# Refining a minibinder against the truncated hemoglobin YjbI

The target was YjbI, a group 2 truncated hemoglobin from Pseudomonadota. The sequence used may represent one domain of the protein.

Target sequence: MSQKTPYELMGKEEGIRAFAAAFYDAMDELPEAEHVRKMHAQSLTDIKEKLFEYLNGWFGGPHLYQEKYGSICLTDPHKPYKISESARDEWLLCWDKALDTVGASDELRTMLKDPIFRMADFMVNDREDTKAS

Starting binder, 90 residues long: SNEAERERKEIKRLYRLGKALLDKLTRRVERLRPVAPAELVEGTLAFLKRLRAEVERVRFDLAGLRYSVRKLEGIVNYLTGYKKWNYPNQ

Folding the sequences together gives this model.
């Protein structure tokens, strides 16, 4: 018997689209995510679509982001923001809130935990320990 | 000056790192070929080819190399998760 992918467990395209919307709705609504919200444009419409397209392929469905942009990198490396470990944690808070909103199973949460932390931590470019020297 | 020397050393380090990441990622994508969708494999290899050309184009450009290396590191993270979830026994 085969393991279900995160794509299947999150409810395929419809579920992942709902999750991407919930993620950025959480960023818009949670005071604890104020700093990461300020790094984003006033409208979140475009970034919701981009996150959906990216996650759809990464989670095991059709590779919409790659087809559209020729890339499997989500980040815009040209953004002039300092992204701290604190900003990473705010991002992850929004992620966890979105998982709650869509009713994600324990199985799905376990599958996503380490790879999602690694990707969010990848975005950090302003680490406290690199400032000490 | 010490600043110019540090920049030259960082440029050399990032160039070498970019080339090593490109080689590593190309091998990882080829290992996925028997099991992953062909469009993912070919699309990723095409993207890596463009990034290799970019790394050469920005060989002496610190900001350009930092940008290219970050994209390559993002691909490493993507493929690590992707393989774990979709082909855990491969």
């Amino acid at each position: 018997m085969s393991q279900k992918t995160p794509y299947e467990l999150m409810g395929k395209e419809e579920g992942i689209r709902a999750f991407a919307a919930a993620f950025y709705d959480a960023m818009d609504e949670l005071p604890e995510a104020e700093h990461v919200r300020k790094m984003h444009a006033q409208s979140l419409t475009d970034i919701k679509e981009k996150l959906f397209e990216y996650l759809n392929g990464w989670f095991g469905g059709p590779h919409l982001y790659q087809e559209k942009y020729g890339s499997i990198c989500l980040t815009d490396p040209h953004k002039p923001y300092k992204i701290s470990e604190s900003a990473r944690d705010e991002w992850l808070l929004c992620w966890d809130k979105a998982l709650d909103t869509v009713g994600a199973s324990d199985e799905l949460r376990t599958m996503l935990k380490d790879p999602i932390f690694r990707m969010a931590d990848f975005m950090v470019n302003d680490r406290e320990d690199t400032k000490a020297s | 000056s010490n600043e110019a020397e540090r920049e030259r050393k960082e440029i050399k380090r990032l160039y070498r790192l970019g080339k090593a990441l490109l080689d590593k990622l190309t091998r990882r994508v080829e290992r996925l070929r028997p099991v992953a969708p062909a469009e993912l494999v070919e699309g990723t290899l095409a993207f890596l080819k463009r990034l290799r050309a970019e790394v050469e184009r920005v060989r002496f450009d610190l900001a350009g190399l930092r940008y290219s290396v970050r994209k390559l590191e993002g691909i490493v993270n993507y493929l690590t998760g992707y393989k774990k979830w979709n082909y855990p026994n491969q």

The site on YjbI spanned both helices and loops. The helices supplied aromatic and other nonpolar side chains, including W58, P115, M119 and F122, along with polar Q66 and charged D76 and R118. The loops contributed H63 and the stretch from G70 to C73. The binder faced this surface with its second and third helices.

All structures and binding effects described here were computed, and none was measured. Each mutant was built from and compared with the reference, meaning the best design up to that point. Mutations always refer to the binder.

## 1. E73W and W85Y

This double mutant in helix 3 scored far below the starting design. Binder E73 had rested against target F122. Binder W85 had nestled among target P6, W58, F59, M111, L112 and P115, with a hydrogen bond to the M111 backbone.

The mutant could not be placed reliably on the target. Tyrosine may have filled the nonpolar patch less well than tryptophan, or the added bulk at position 73 may have interfered, but the effects could not be separated. Neither mutation was kept.

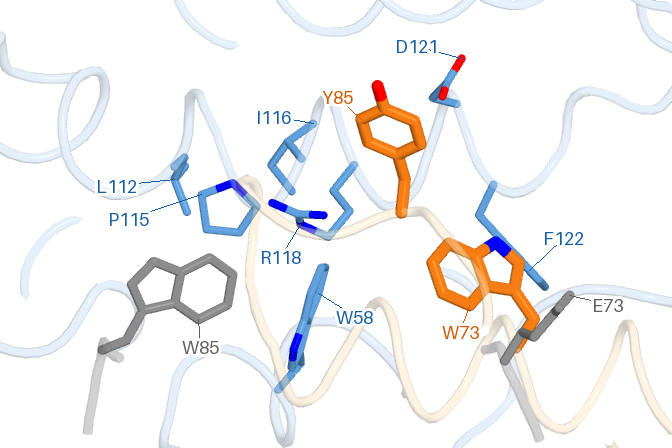
W85Y and E73W laid onto the earlier design's pose, with old side chains in gray, new ones in orange and target residues, including W58, P115 and F122, in blue. Dashes in these pictures mark polar contacts in a single prediction; the text goes by what most predictions agree on, which may be fewer bonds.

## 2. N77E

N77E was predicted to impair binding severely. The binder's asparagine, in helix 3, had lain against target R118 and M119, whereas the mutant had no dependable bound structure. A glutamate might seem a natural partner for the arginine, but a charge is costly to bury, and the neighboring methionine probably made this a poor place for one. The reference stayed unchanged.

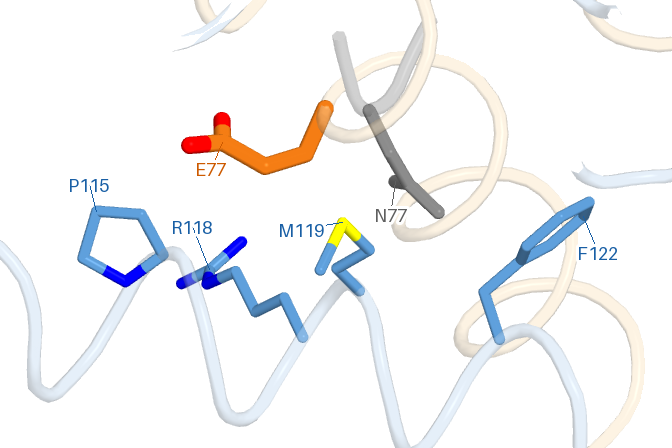
N77E with target P115, R118, M119 and F122.

## 3. N77L

With N77L, the binder was predicted to bind more tightly. Leucine preserved the contacts with target R118 and M119 and also reached F122. Elsewhere, binder K71 came into contact with target C73.

Leucine is close to asparagine in size but has no polar group to strip of water. It plausibly suited a surface formed by a methionine, an aromatic ring and the hydrocarbon stem of an arginine. This mutant became the reference.

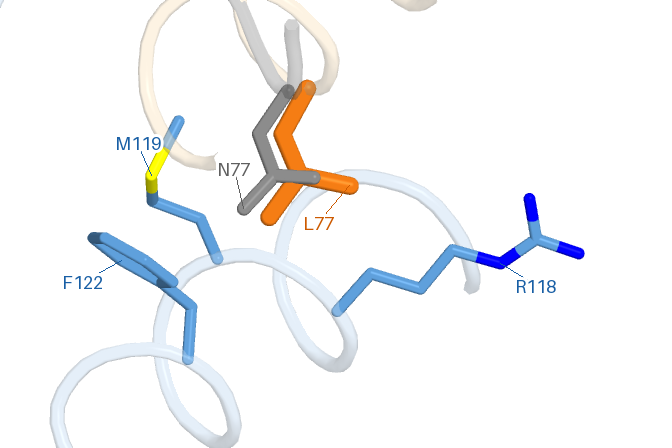
N77L beside target R118, M119 and F122.

## 4. F47H

The F47H mutant scored about level with the reference. In helix 2 of the binder, phenylalanine had touched target loop residues S71 and C73, and histidine retained only the S71 contact. A large nonpolar ring therefore seemed dispensable here. The mutation was not carried forward.

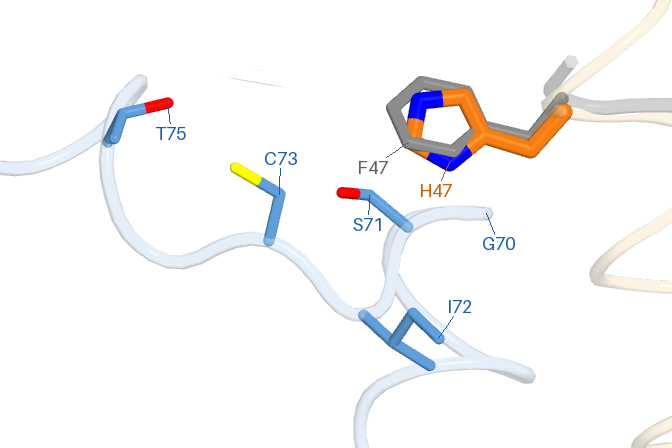
F47H alongside target G70, S71, I72 and C73.

## 5. K71A

By the model, K71A made the design far less likely to bind. Binder K71, in helix 3, had leaned on target C73, and shortening it left no trustworthy pose. Lysine offers a long hydrocarbon chain as well as a charge, and alanine may have lacked the reach to replace it. The modest contact alone did not explain so large a loss. K71 was retained.

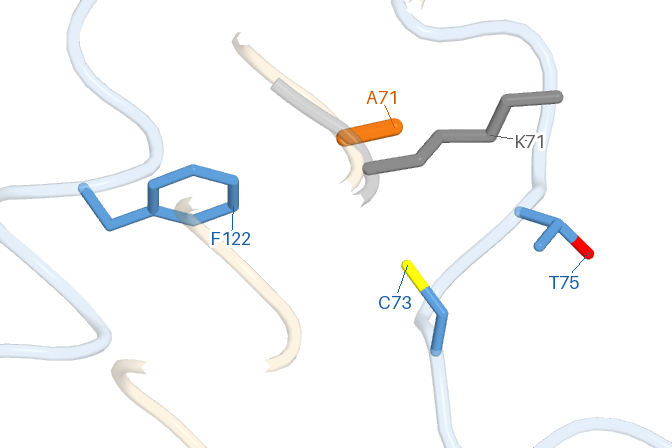
K71A superimposed on the earlier design's pose, near target C73, T75 and F122.

## 6. Y78V

Y78V underperformed the reference in silico. The binder's tyrosine, in helix 3, had fitted against target Y54, W58 and I72 and was hydrogen-bonded to the W58 backbone. Valine still touched W58, kept a hydrogen bond to it through its own backbone and picked up target M119. However, it lost Y54, I72 and the tyrosine's bond to the W58 backbone.

The short, branched side chain apparently could not span the gap between the target's helix and loop. The mutation was dropped.

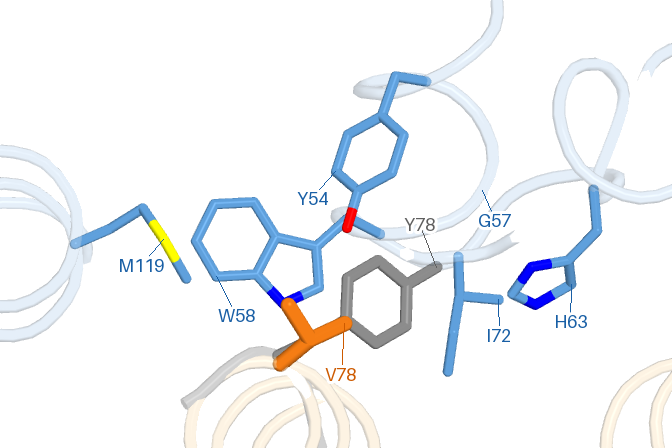
Y78V among target Y54, W58, I72 and M119.

## 7. R70T and I75K

Together, R70T and I75K were predicted to weaken binding greatly. Binder R70 had touched target F122 and formed hydrogen bonds to the backbone of F122 and M123. Binder I75, also in helix 3, had covered target I72 and C73.

No convincing complex emerged for the mutant. Threonine was probably too short to make the arginine's bonds, while lysine brought a charge to a nonpolar contact. Either could have been responsible, and both were discarded.

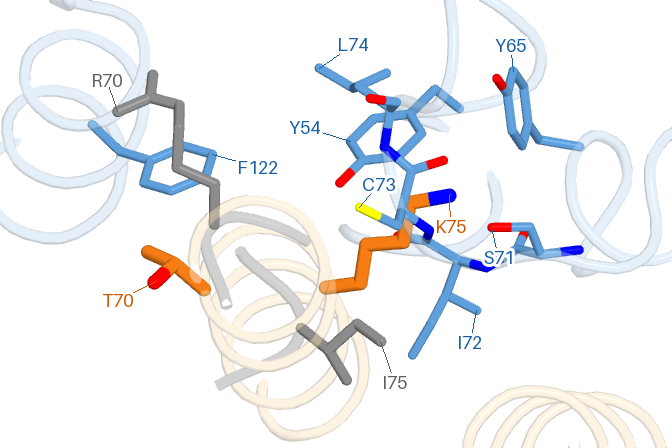
R70T and I75K laid onto the earlier design's pose, with target residues including I72, C73 and F122.

## 8. L40F

L40F scored far above the reference. Like leucine, phenylalanine at this helix 2 position lay against target H63 and used its backbone to hydrogen-bond with target Q66. The new contacts appeared elsewhere, as binder N86 met target T5 and formed a hydrogen bond to the target's W58 backbone.

A flat aromatic ring may have matched the histidine better and helped the whole binder settle, although the unchanged local partners left the size of the gain partly unexplained. The new reference carried L40F and N77L.

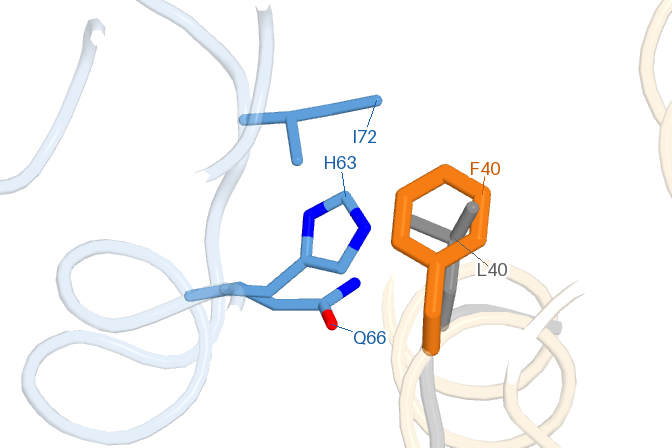
L40F with target H63, Q66 and I72.

## 9. R50H

Predicted binding was essentially unchanged by R50H. Binder R50 had extended from helix 2 to hydrogen-bond with the backbone of target G70, while histidine made no lasting contact with the target. That bond seemed to be worth little, as often happens when water can take over a polar interaction. The reference kept R50.

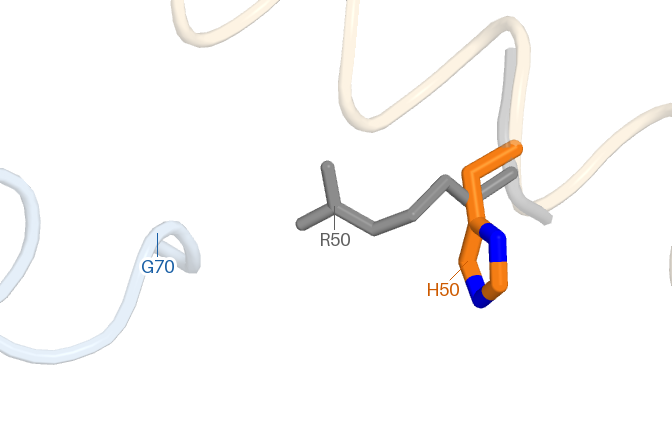
R50H and target G70.

## 10. F40L and Y67D

The mutant combining F40L and Y67D was predicted to bind more weakly. The restored leucine still touched target H63, but its backbone bond to Q66 was gone. Binder Y67, in helix 3, had lain along target T75 and D76 and bonded to their backbone, and aspartate exchanged those contacts for a salt bridge with target K79.

Elsewhere, the backbone of binder E39 bonded to target Q66, and binder R70 formed a salt bridge with target D76. Binder T44, R50 and Y82 lost their hydrogen bonds to target Q66, G70 and H63, respectively. Undoing L40F probably contributed to the decline, so Y67D could not be judged on its own. Neither mutation was adopted.

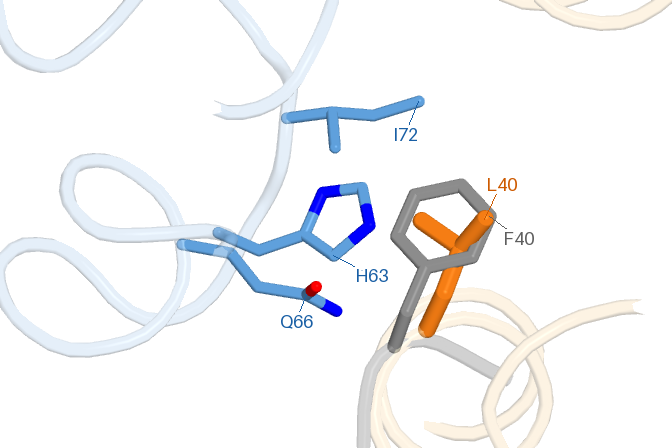
F40L near target H63, Q66 and I72.

## 11. P37Q and T44H

Pairing P37Q with T44H gave a mutant that scored below the reference. Position 37, in a binder loop, had no persistent target contact with either residue. In helix 2, binder T44 had hydrogen-bonded to target Q66, whereas histidine simply rested against Q66 and I72.

Binder K71 gained contact with target T75, but binder Y78 and N86 lost their bonds to the target's W58 backbone. The larger histidine may have nudged the interface out of register, or removing proline may have loosened the loop. The pair was set aside.

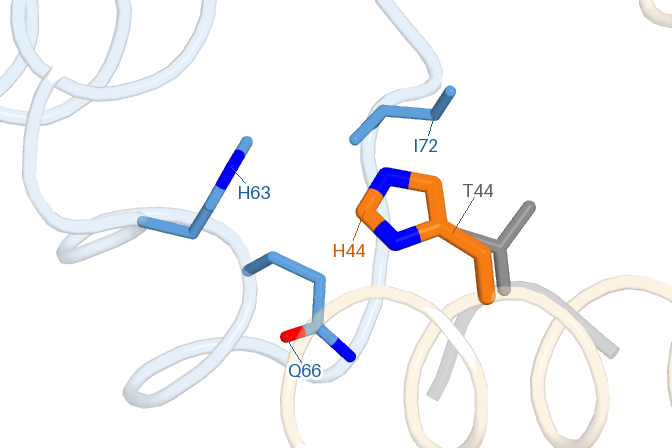
T44H with target H63, Q66 and I72.

## 12. L77I

In silico, L77I performed about as well as the reference. Isoleucine met the same target residues as leucine, namely R118, M119 and F122, and binder R70 and K71 both gained contact with target T75. Taken with the asparagine and glutamate results, this suggested that nonpolar character mattered more at position 77 than exact branching. Leucine stayed.

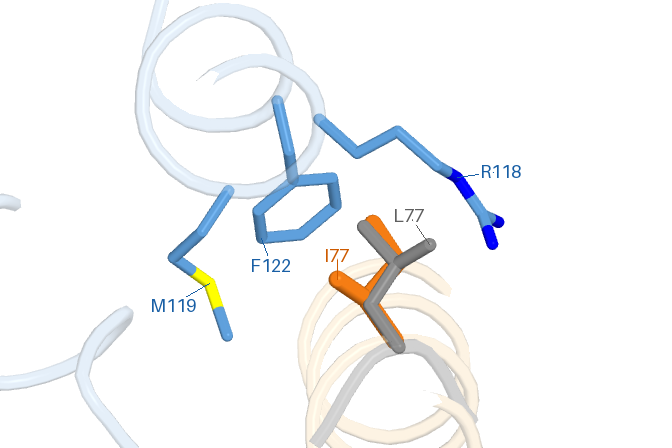
L77I next to target R118, M119 and F122.

## 13. G43L and K71Y

With G43L and K71Y, the design was much less likely to bind, by the model. Binder G43, in helix 2, had only grazed target Q66, and binder K71 had lain against target C73. The mutant's placement was too uncertain to assign new contacts.

Both mutations added bulk, so crowding was a plausible cause. Losing the lysine would also fit the K71A result, though G43L was never tested alone. The reference was unchanged.

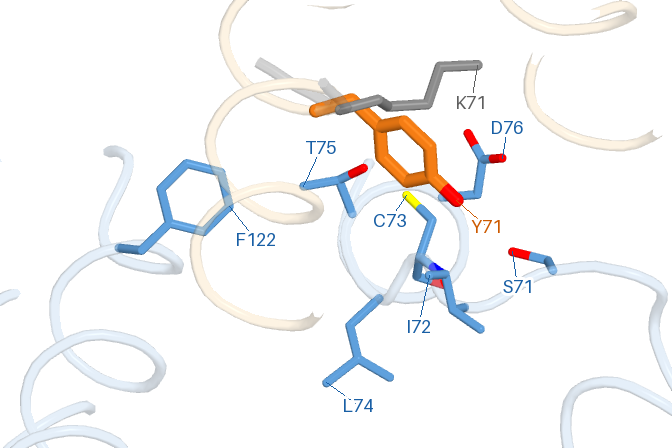
K71Y superimposed on the earlier design's pose, with target residues including C73, T75 and D76.

## 14. Y82W and W85N

The combination of Y82W and W85N underperformed by a wide margin in silico. At binder position 82, in helix 3, tryptophan kept the tyrosine's contacts with target W58 and H63 but hydrogen-bonded to the G57 backbone instead of H63. At position 85, asparagine touched only target P6, giving up W58, F59, M111, L112 and P115. Binder N86 also lost contact with target T5.

Uncovering that nonpolar patch seemed the likeliest cause, although a cost from Y82W could not be excluded. Both mutations were rejected.

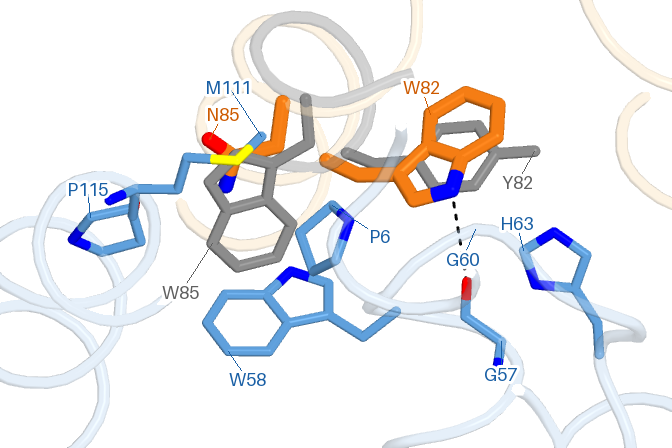
W85N and Y82W with target residues including P6, W58, H63, M111 and P115.

## 15. R50A

R50A scored on a par with the reference. Alanine gave up the arginine's hydrogen bond to the backbone of target G70 and made no stable contact in its place. As with histidine, the result implied that binder position 50 contributed little. The mutation was not taken up.

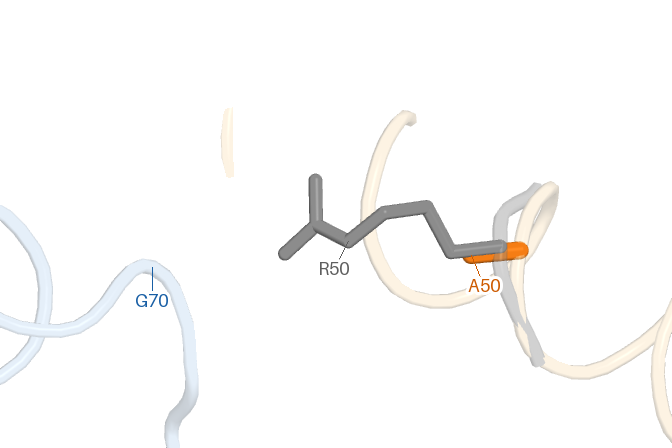
R50A and target G70.

## 16. F47E and G81E

F47E and G81E together were predicted to improve binding. Binder F47 had touched target S71, I72 and C73. Glutamate stayed against S71 and formed hydrogen bonds to it and to the I72 backbone. In helix 3, binder G81 had scarcely reached target W58, whereas glutamate lay against W58 and P115 and formed a salt bridge with R118.

Binder R70 and K71 also gained contact with target T75. On the other hand, binder K84 came near the similarly charged target R118, and binder W85 lost its bond to the target's M111 backbone. Each glutamate found polar partners that may have repaid the cost of leaving water, but neither could be credited alone. This mutant became the reference.

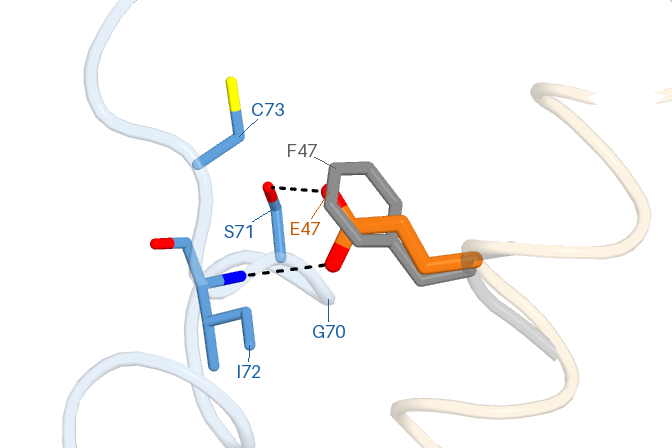
F47E alongside target G70, S71, I72 and C73.

## The best design

The best design carried L40F, F47E, N77L and G81E. It scored far above the start, and its interface was predicted with confidence.

Final sequence: SNEAERERKEIKRLYRLGKALLDKLTRRVERLRPVAPAEFVEGTLAELKRLRAEVERVRFDLAGLRYSVRKLEGIVLYLTEYKKWNYPNQ

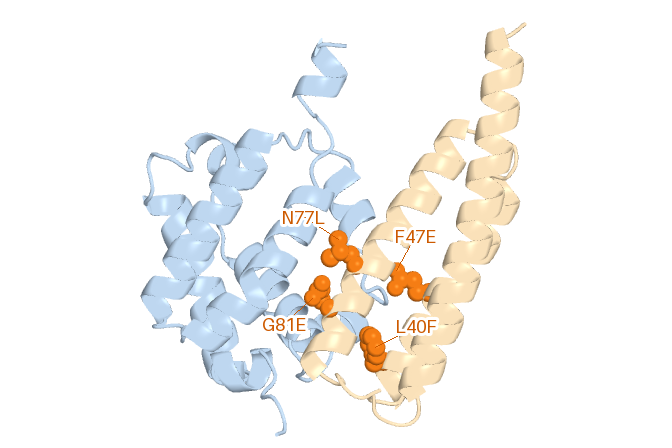
The whole final complex, with the target in pale blue, the binder in pale orange and the side chains that differ from the start as orange spheres.

## What YjbI wants from a binder

The predictions favored an aromatic and nonpolar core. On the binder, that meant phenylalanine at 40 against target H63, tyrosine at 78 across target Y54, W58 and I72, and leucine or isoleucine at 77 against target M119 and F122. Tryptophan at 85 also appeared important, although it was only ever changed alongside another residue.

Around this core, the predictions favored keeping binder K71, which in the final complex touched target C73 and T75 and formed a salt bridge with D76. Glutamates at binder positions 47 and 81 were favored as a pair, facing target S71 and R118, respectively. Binder T44, Y67, R70, I75 and Y82 made contacts that seem worth preserving, though none was tested alone. Position 50 tolerated both histidine and alanine.

The predictions argued against a negative charge at binder position 77 and against shortening K71 or Y78. With less certainty, they also disfavored shrinking W85, shortening R70, placing a charge at 75 or adding bulk at 43, 44 or 73.